Researcher: The target is a bacterial L-rhamnose 1-epimerase, and the site spans helices, strands and loops on its surface.

Target sequence: MSPRAPQRHAFVVGVRPEHRERYLDLHRAVWPQVEQTLREANITNYSIFLTGDTLFAYYEYVGDDHEADLARVAADPVSQEWWTHTDPCQRRIAEERVPGALWQPIDEIWHLS

Starting minibinder, 64 residues: SDDPYFIAYVLKKLFFLERLAEKGSSPEDLEDLRYALEAIKDQGRDIPLYREAAEKLSEFIKEN

Folding the sequences together gives this model.
């Protein structure tokens, strides 16, 4: 059986200028259990990039039930505590494809494997 | 079918609500919950998760 190709997911969110340094500092040492919860949810190659006041995130999903795995991440108490530190640093963008959410998914228009 | 990112967002808010019930809430927390409630209502879908979340968020906001 051929291995399953990863699903690619990309997102954008704003960072509040007054909290930019705090956000960067937090990500110098992401809590190990937050990282482990993401790995157990079949999420890999997870990067966050910053330009100006805009954050871009990218990850690859290699599991077989993305919705269920995202739900497991959402329910994790350590991840919930982590987000109480990171969420206040972020700023919603004007165009909400997922209403209410901070991180907004963006389209992949090209890929080279 | 349902957007997995929005489902995760709703679940995150339900867990957040449990934390606020234990530790207390601020005016900013309540504003965030109201924003979430409006987003759930705007989905225009009647599924058990959204119904449960809307009910719990509404009750918490009213009581606080």

How do they fit together?

Modeller: The structures are predictions, and every binding outcome is computed from them rather than measured. The binder's first helix lies along the target's helices, with its Tyr5 reaching target strand residues His9 and Phe11. Its second helix meets the target loop around Arg92 and Pro99.

Researcher: What does p.Lys12Arg do in the binder's first helix?

Modeller: The predicted effect is positive, making this design the current lead. Arginine keeps lysine's contact with target Trp83 and salt bridge to Asp87, and adds Ala74, perhaps through its longer reach. Elsewhere, binder Asp2 gains a salt bridge to target Arg97 and contact with Val98.

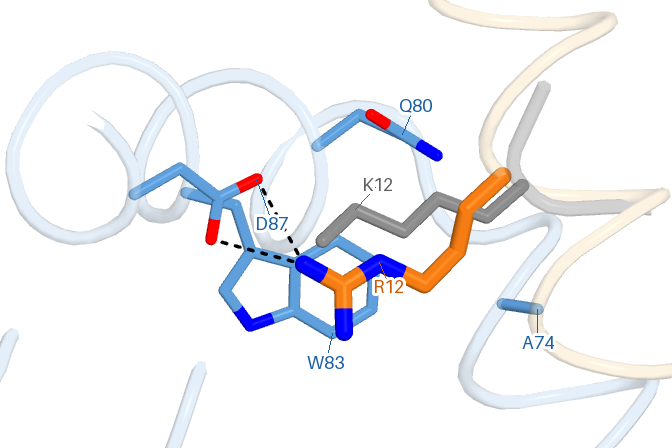
Binder p.Lys12Arg, old side chain gray and new orange, with target Ala74, Gln80, Trp83 and Asp87 in blue. Throughout, dashed lines are the polar contacts of just the one model drawn; the description keeps to bonds found in a majority of the models.

Researcher: What about p.Arg12Tyr with p.Tyr35Met, one in each helix?

Modeller: This design is expected to be a much weaker binder than the current lead. It gives up arginine's charge, along with Tyr35, which hydrogen-bonds to target Glu96 and rests against Arg92 and Gly100. It cannot be placed reliably on the target, so the new contacts are unknown.

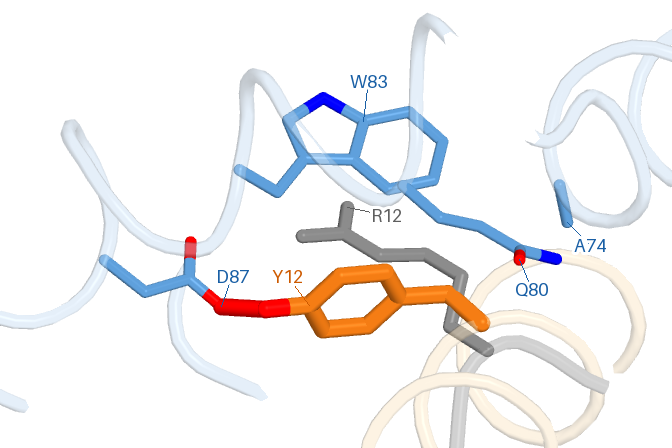
Binder p.Arg12Tyr with target Ala74, Gln80, Trp83 and Asp87.

Researcher: And p.Tyr5Val with p.Arg12Tyr?

Modeller: The predicted effect is strongly negative. In the current lead, Tyr5 hydrogen-bonds to target His9 and nestles among Phe11, His66, Leu70, Val98 and Pro105. Valine probably cannot fill that space, but the binding arrangement is uncertain, and neither substitution can be blamed alone.

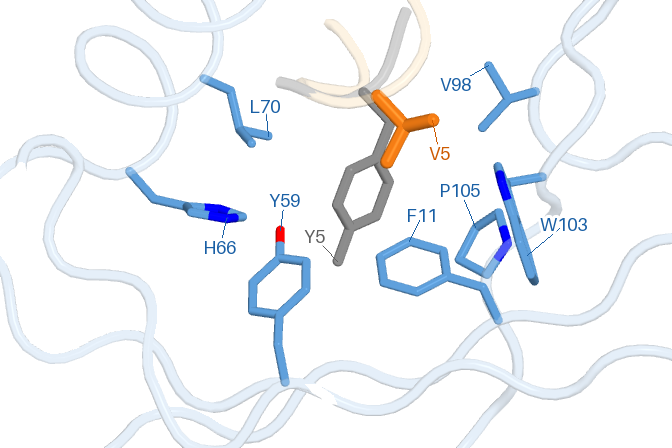
Binder p.Tyr5Val, overlaid on the earlier design's pose, with target Phe11, His66, Leu70 and Val98.

Researcher: Near the binder's N-terminus, how do p.Asp2Ser and p.Asp3Leu fare?

Modeller: The pair is expected to make a weaker binder. Serine only grazes target Arg97, Val98 and Pro105, and cannot replace aspartate's salt bridge. Position 3 has no consistent partner before or after, so the lost charge pair is a plausible, though not isolated, cause.

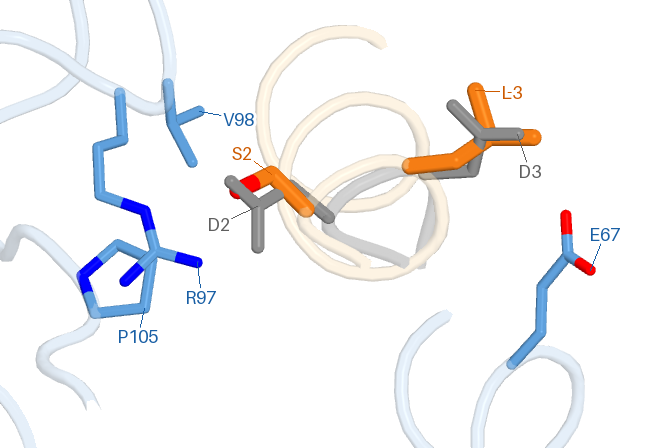
Binder p.Asp2Ser and p.Asp3Leu with target Glu67, Arg97, Val98 and Pro105.

Researcher: What follows from p.Pro4Asp and p.Ala8Met in the first helix?

Modeller: Their predicted effect is negative. Aspartate gains a hydrogen bond to target His66, but puts a negative charge beside Glu67, where proline is neutral. Methionine reaches beyond alanine's partner, target Leu70, to Val73 and Trp83, while binder Tyr5 loses Leu70. Repulsion, crowding or both may outweigh the added contacts.

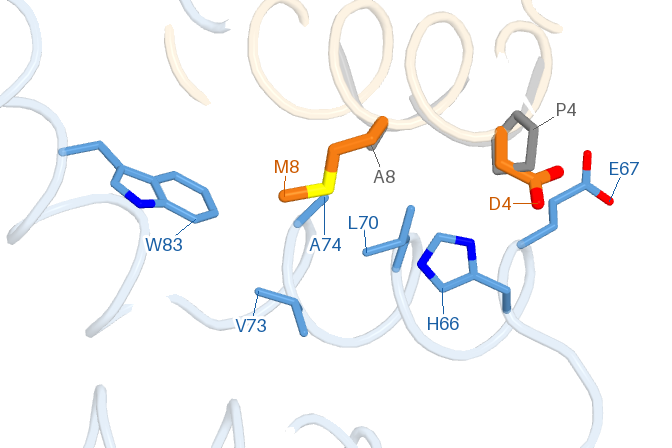
Binder p.Pro4Asp and p.Ala8Met with target His66, Glu67, Leu70, Val73 and Trp83.

Researcher: And p.Ile7Thr with p.Phe16Lys, along the same helix?

Modeller: This design is expected to be a stronger binder, and both substitutions carry forward. Threonine retains isoleucine's contact with target Glu67 and adds a hydrogen bond, a sensible match for a carboxylate. Neither residue at position 16 steadily contacts the target here, although lysine may suit an exposed spot better. Their contributions cannot be separated.

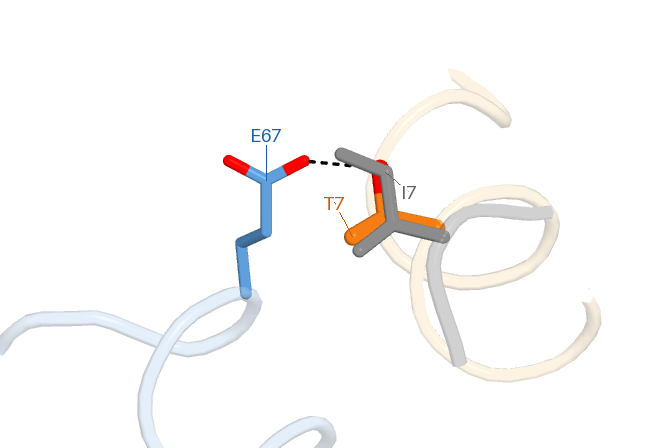
Binder p.Ile7Thr with target Glu67.

Researcher: What happens with p.Arg12Trp?

Modeller: A much weaker binder is expected. Tryptophan lies against target Gln80, Trp83, Thr84 and Asp87, but cannot form arginine's salt bridge. Binder Asp2 also loses its bridge to target Arg97. A broad ring seems a poor substitute for charge here.

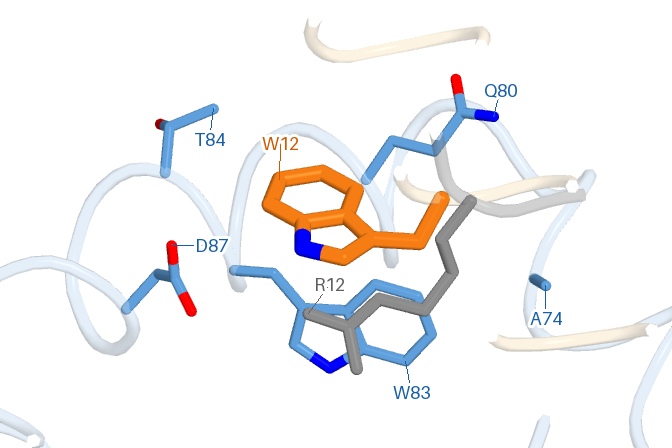
Binder p.Arg12Trp with target Gln80, Trp83, Thr84 and Asp87.

Researcher: How about p.Leu11Met and p.Phe15Asp, midway along the first helix?

Modeller: Together they have a large negative predicted effect. Leucine rests on target Ala71, whereas methionine only brushes that area. Aspartate keeps phenylalanine's contact with target Gln80 but loses Ala74 and Ala75. This alanine patch probably needs nonpolar cover, which a carboxylate cannot supply.

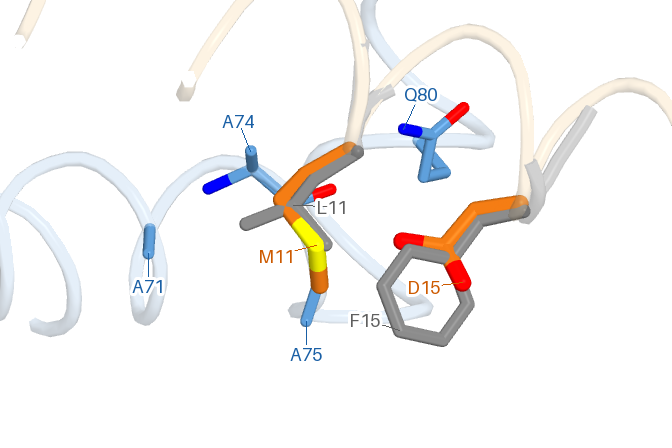
Binder p.Leu11Met and p.Phe15Asp with target Ala71, Ala74, Ala75 and Gln80.

Researcher: In the second helix, what do p.Asp42Lys and p.Gln43Glu do?

Modeller: The predicted effect is positive, and both join the current lead. Before and after, position 42 lacks a steady partner and position 43 only skims target Pro99. Binder Asp2 gains packing against target Arg97, but the contacts do not really explain the result.

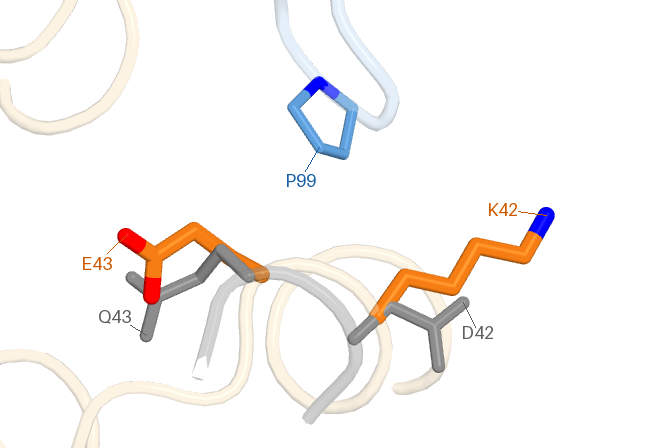
Binder p.Asp42Lys and p.Gln43Glu with target Pro99.

Researcher: What about p.Tyr5Ile?

Modeller: It is expected to be a weaker binder. Isoleucine touches target His9, Phe11 and His66, but loses the hydrogen bond and the contacts with Leu70, Val98 and Pro105. Binder Asp2 also lets go of the target loop. Being hydrophobic seems insufficient without tyrosine's reach and hydroxyl.

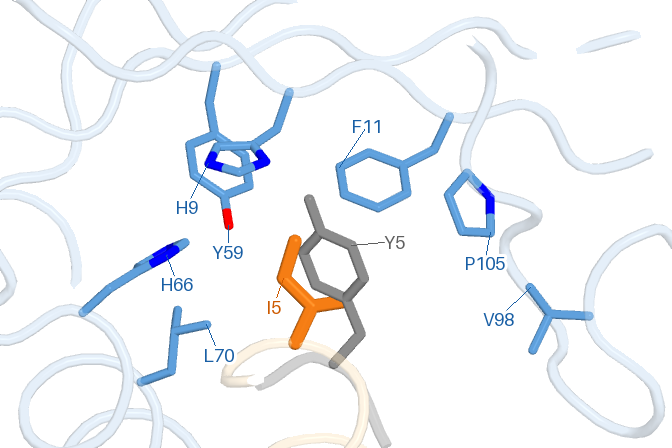
Binder p.Tyr5Ile with target His9, Phe11, His66, Leu70, Val98 and Pro105.

Researcher: And p.Arg19Ser, farther along the first helix?

Modeller: The predicted effect is about neutral, so the current lead keeps arginine. Serine loses the contact with target Gln80 and the salt bridge to Glu81. However, binder Lys23 now pairs with that glutamate, which may compensate.

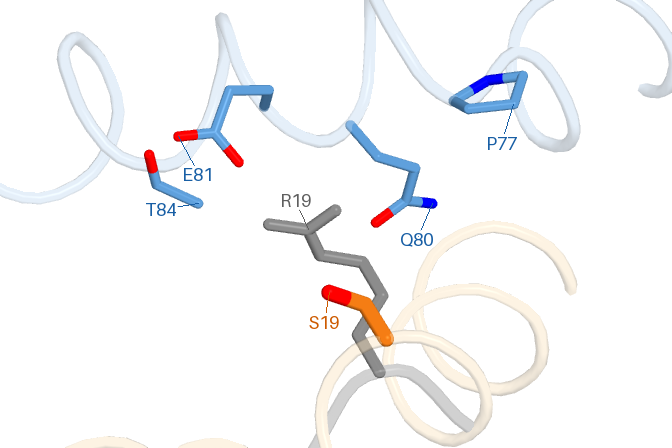
Binder p.Arg19Ser with target Pro77, Gln80, Glu81 and Thr84.

Researcher: How does p.Leu11Ile compare?

Modeller: This design is expected to be a stronger binder and becomes the current lead. Isoleucine keeps target Ala71 and adds Ala74, which binder Phe15 gives up. Branching closer to the backbone may fit this shallow patch better at the same side-chain size.

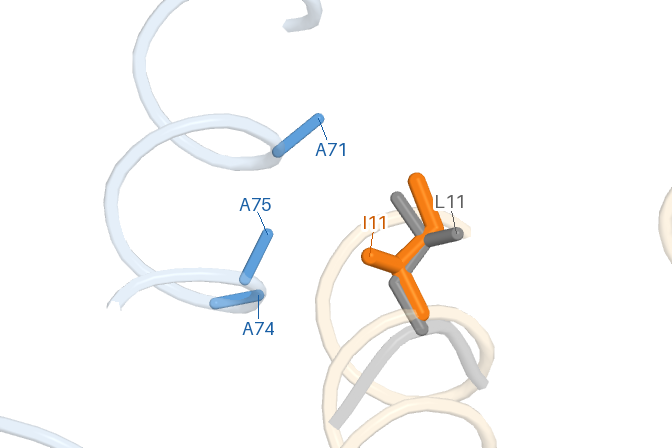
Binder p.Leu11Ile with target Ala71, Ala74 and Ala75.

Researcher: What of p.Phe6Ala with p.Phe15His, both in the first helix?

Modeller: The predicted effect is negative. Phe6 covers target Val98 and Pro99, while alanine scarcely reaches Val98, and binder Asp2 and Tyr5 lose that valine too. Histidine preserves Phe15's contacts with target Ala75 and Gln80. That points toward position 6, although histidine's polarity could also matter.

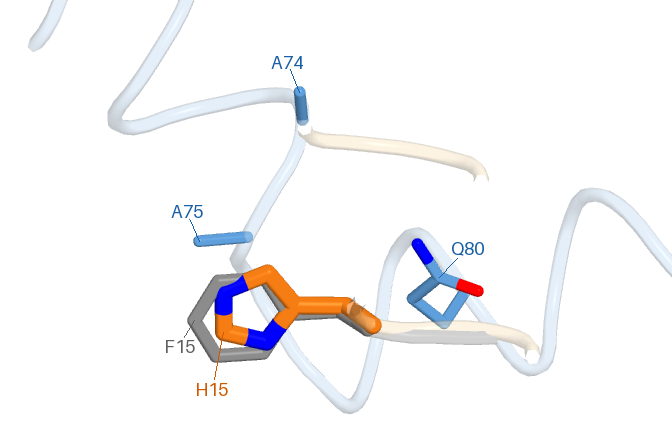
Binder p.Phe15His with target Ala74, Ala75 and Gln80.

Researcher: And p.Arg12Leu?

Modeller: A far weaker binder is expected. Leucine still touches target Ala74 and Trp83, but the salt bridge to Asp87 and a backbone hydrogen bond with Gln80 disappear, as do binder Asp2's loop contacts. As with tryptophan, nonpolar contact apparently cannot replace the positive charge.

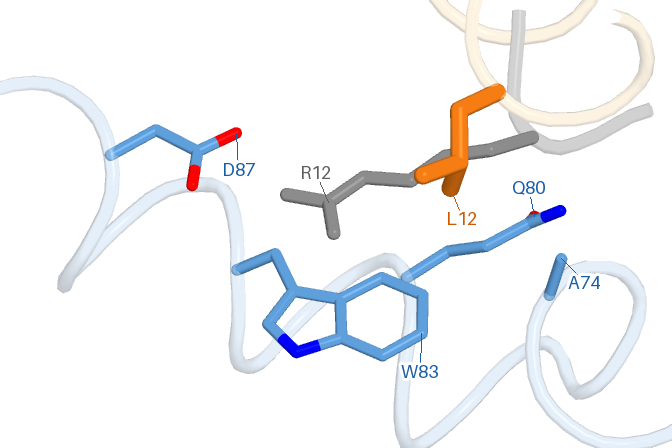
Binder p.Arg12Leu with target Ala74, Gln80, Trp83 and Asp87.

Researcher: What does p.Phe6Ile do?

Modeller: Its predicted effect is strongly negative. Isoleucine keeps target Val98 but loses Pro99. Binder Asp2 loses its salt bridge, and binder Lys13 comes near the like-charged target Arg92. The flat ring may help seat the loop, though size alone cannot explain why the alanine-containing design suffers less.

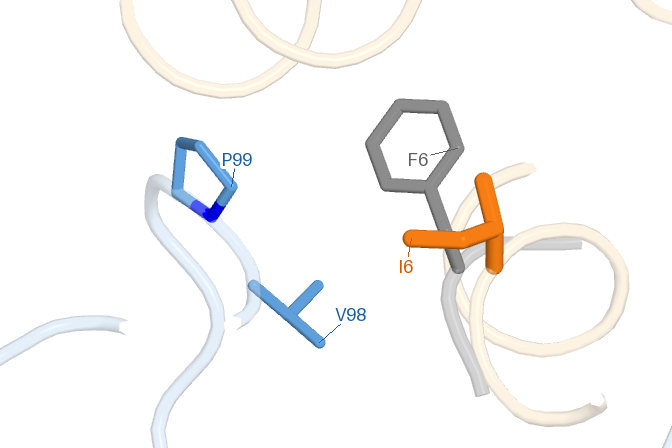
Binder p.Phe6Ile with target Val98 and Pro99.

Researcher: How does p.Ala8Trp fare?

Modeller: It is expected to be a much weaker binder. Alanine touches only target Leu70, while tryptophan also hydrogen-bonds to that residue's backbone and reaches Ala74 and Trp83. These gains do not explain the decline. Bulk may hinder close seating of the helices, which would also fit the methionine design.

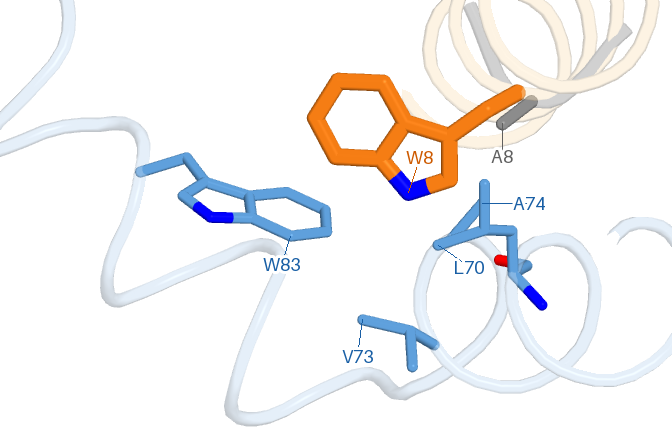
Binder p.Ala8Trp with target Leu70, Val73, Ala74 and Trp83.

Researcher: And p.Pro4Lys?

Modeller: Predicted binding is essentially unchanged, so proline stays. Lysine keeps the contact with target Glu67 without forming a salt bridge, and adds His66 and Leu70. Binder Tyr5 loses target His66, so the changes may cancel.

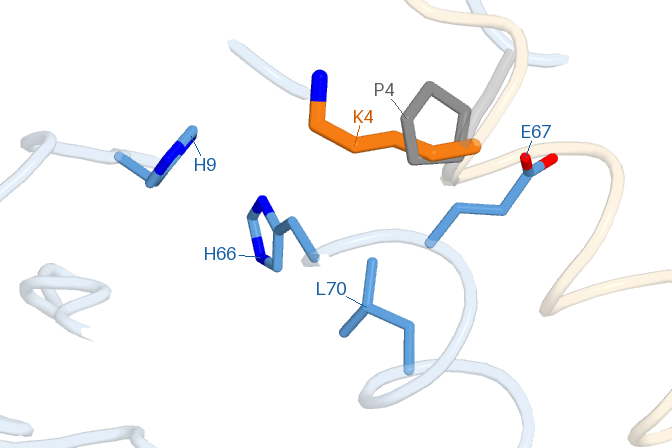
Binder p.Pro4Lys with target His9, His66, Glu67 and Leu70.

Researcher: Which design ranks highest overall?

Modeller: The one carrying p.Ile7Thr, p.Leu11Ile, p.Lys12Arg, p.Phe16Lys, p.Asp42Lys and p.Gln43Glu. It is expected to be a much stronger binder than the start, and its interface is predicted with confidence.

Its sequence: SDDPYFTAYVIRKLFKLERLAEKGSSPEDLEDLRYALEAIKKEGRDIPLYREAAEKLSEFIKEN

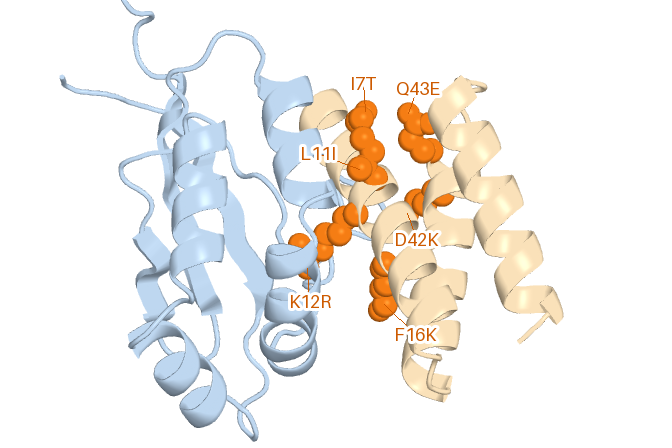
The final complex, with the target pale blue, the binder pale orange and side chains that differ from the start as orange spheres.

Researcher: What does this target want from a binder?

Modeller: The predictions favor an interface carried mainly by the first helix. They prefer tyrosine at binder position 5, reaching target His9, phenylalanine at 6 against target Val98 and Pro99, and arginine at 12, paired with target Asp87. Binder position 8 is best kept small, while Ile11 and Phe15 cover the target's alanine patch.

Around that core, the favored design pairs binder Asp2 with target Arg97, binder Thr7 with target Glu67, and binder Arg19 and Lys23 with target Glu81. Its second helix sets Asp32 and Tyr35 against target Arg92 and Glu96, though neither is varied alone.

The predictions argue against uncharged residues at binder position 12, losing the rings at 5 or 6, and bulk at 8. Less certainly, because the evidence comes from paired substitutions, they also disfavor acidic residues at 4 and 15.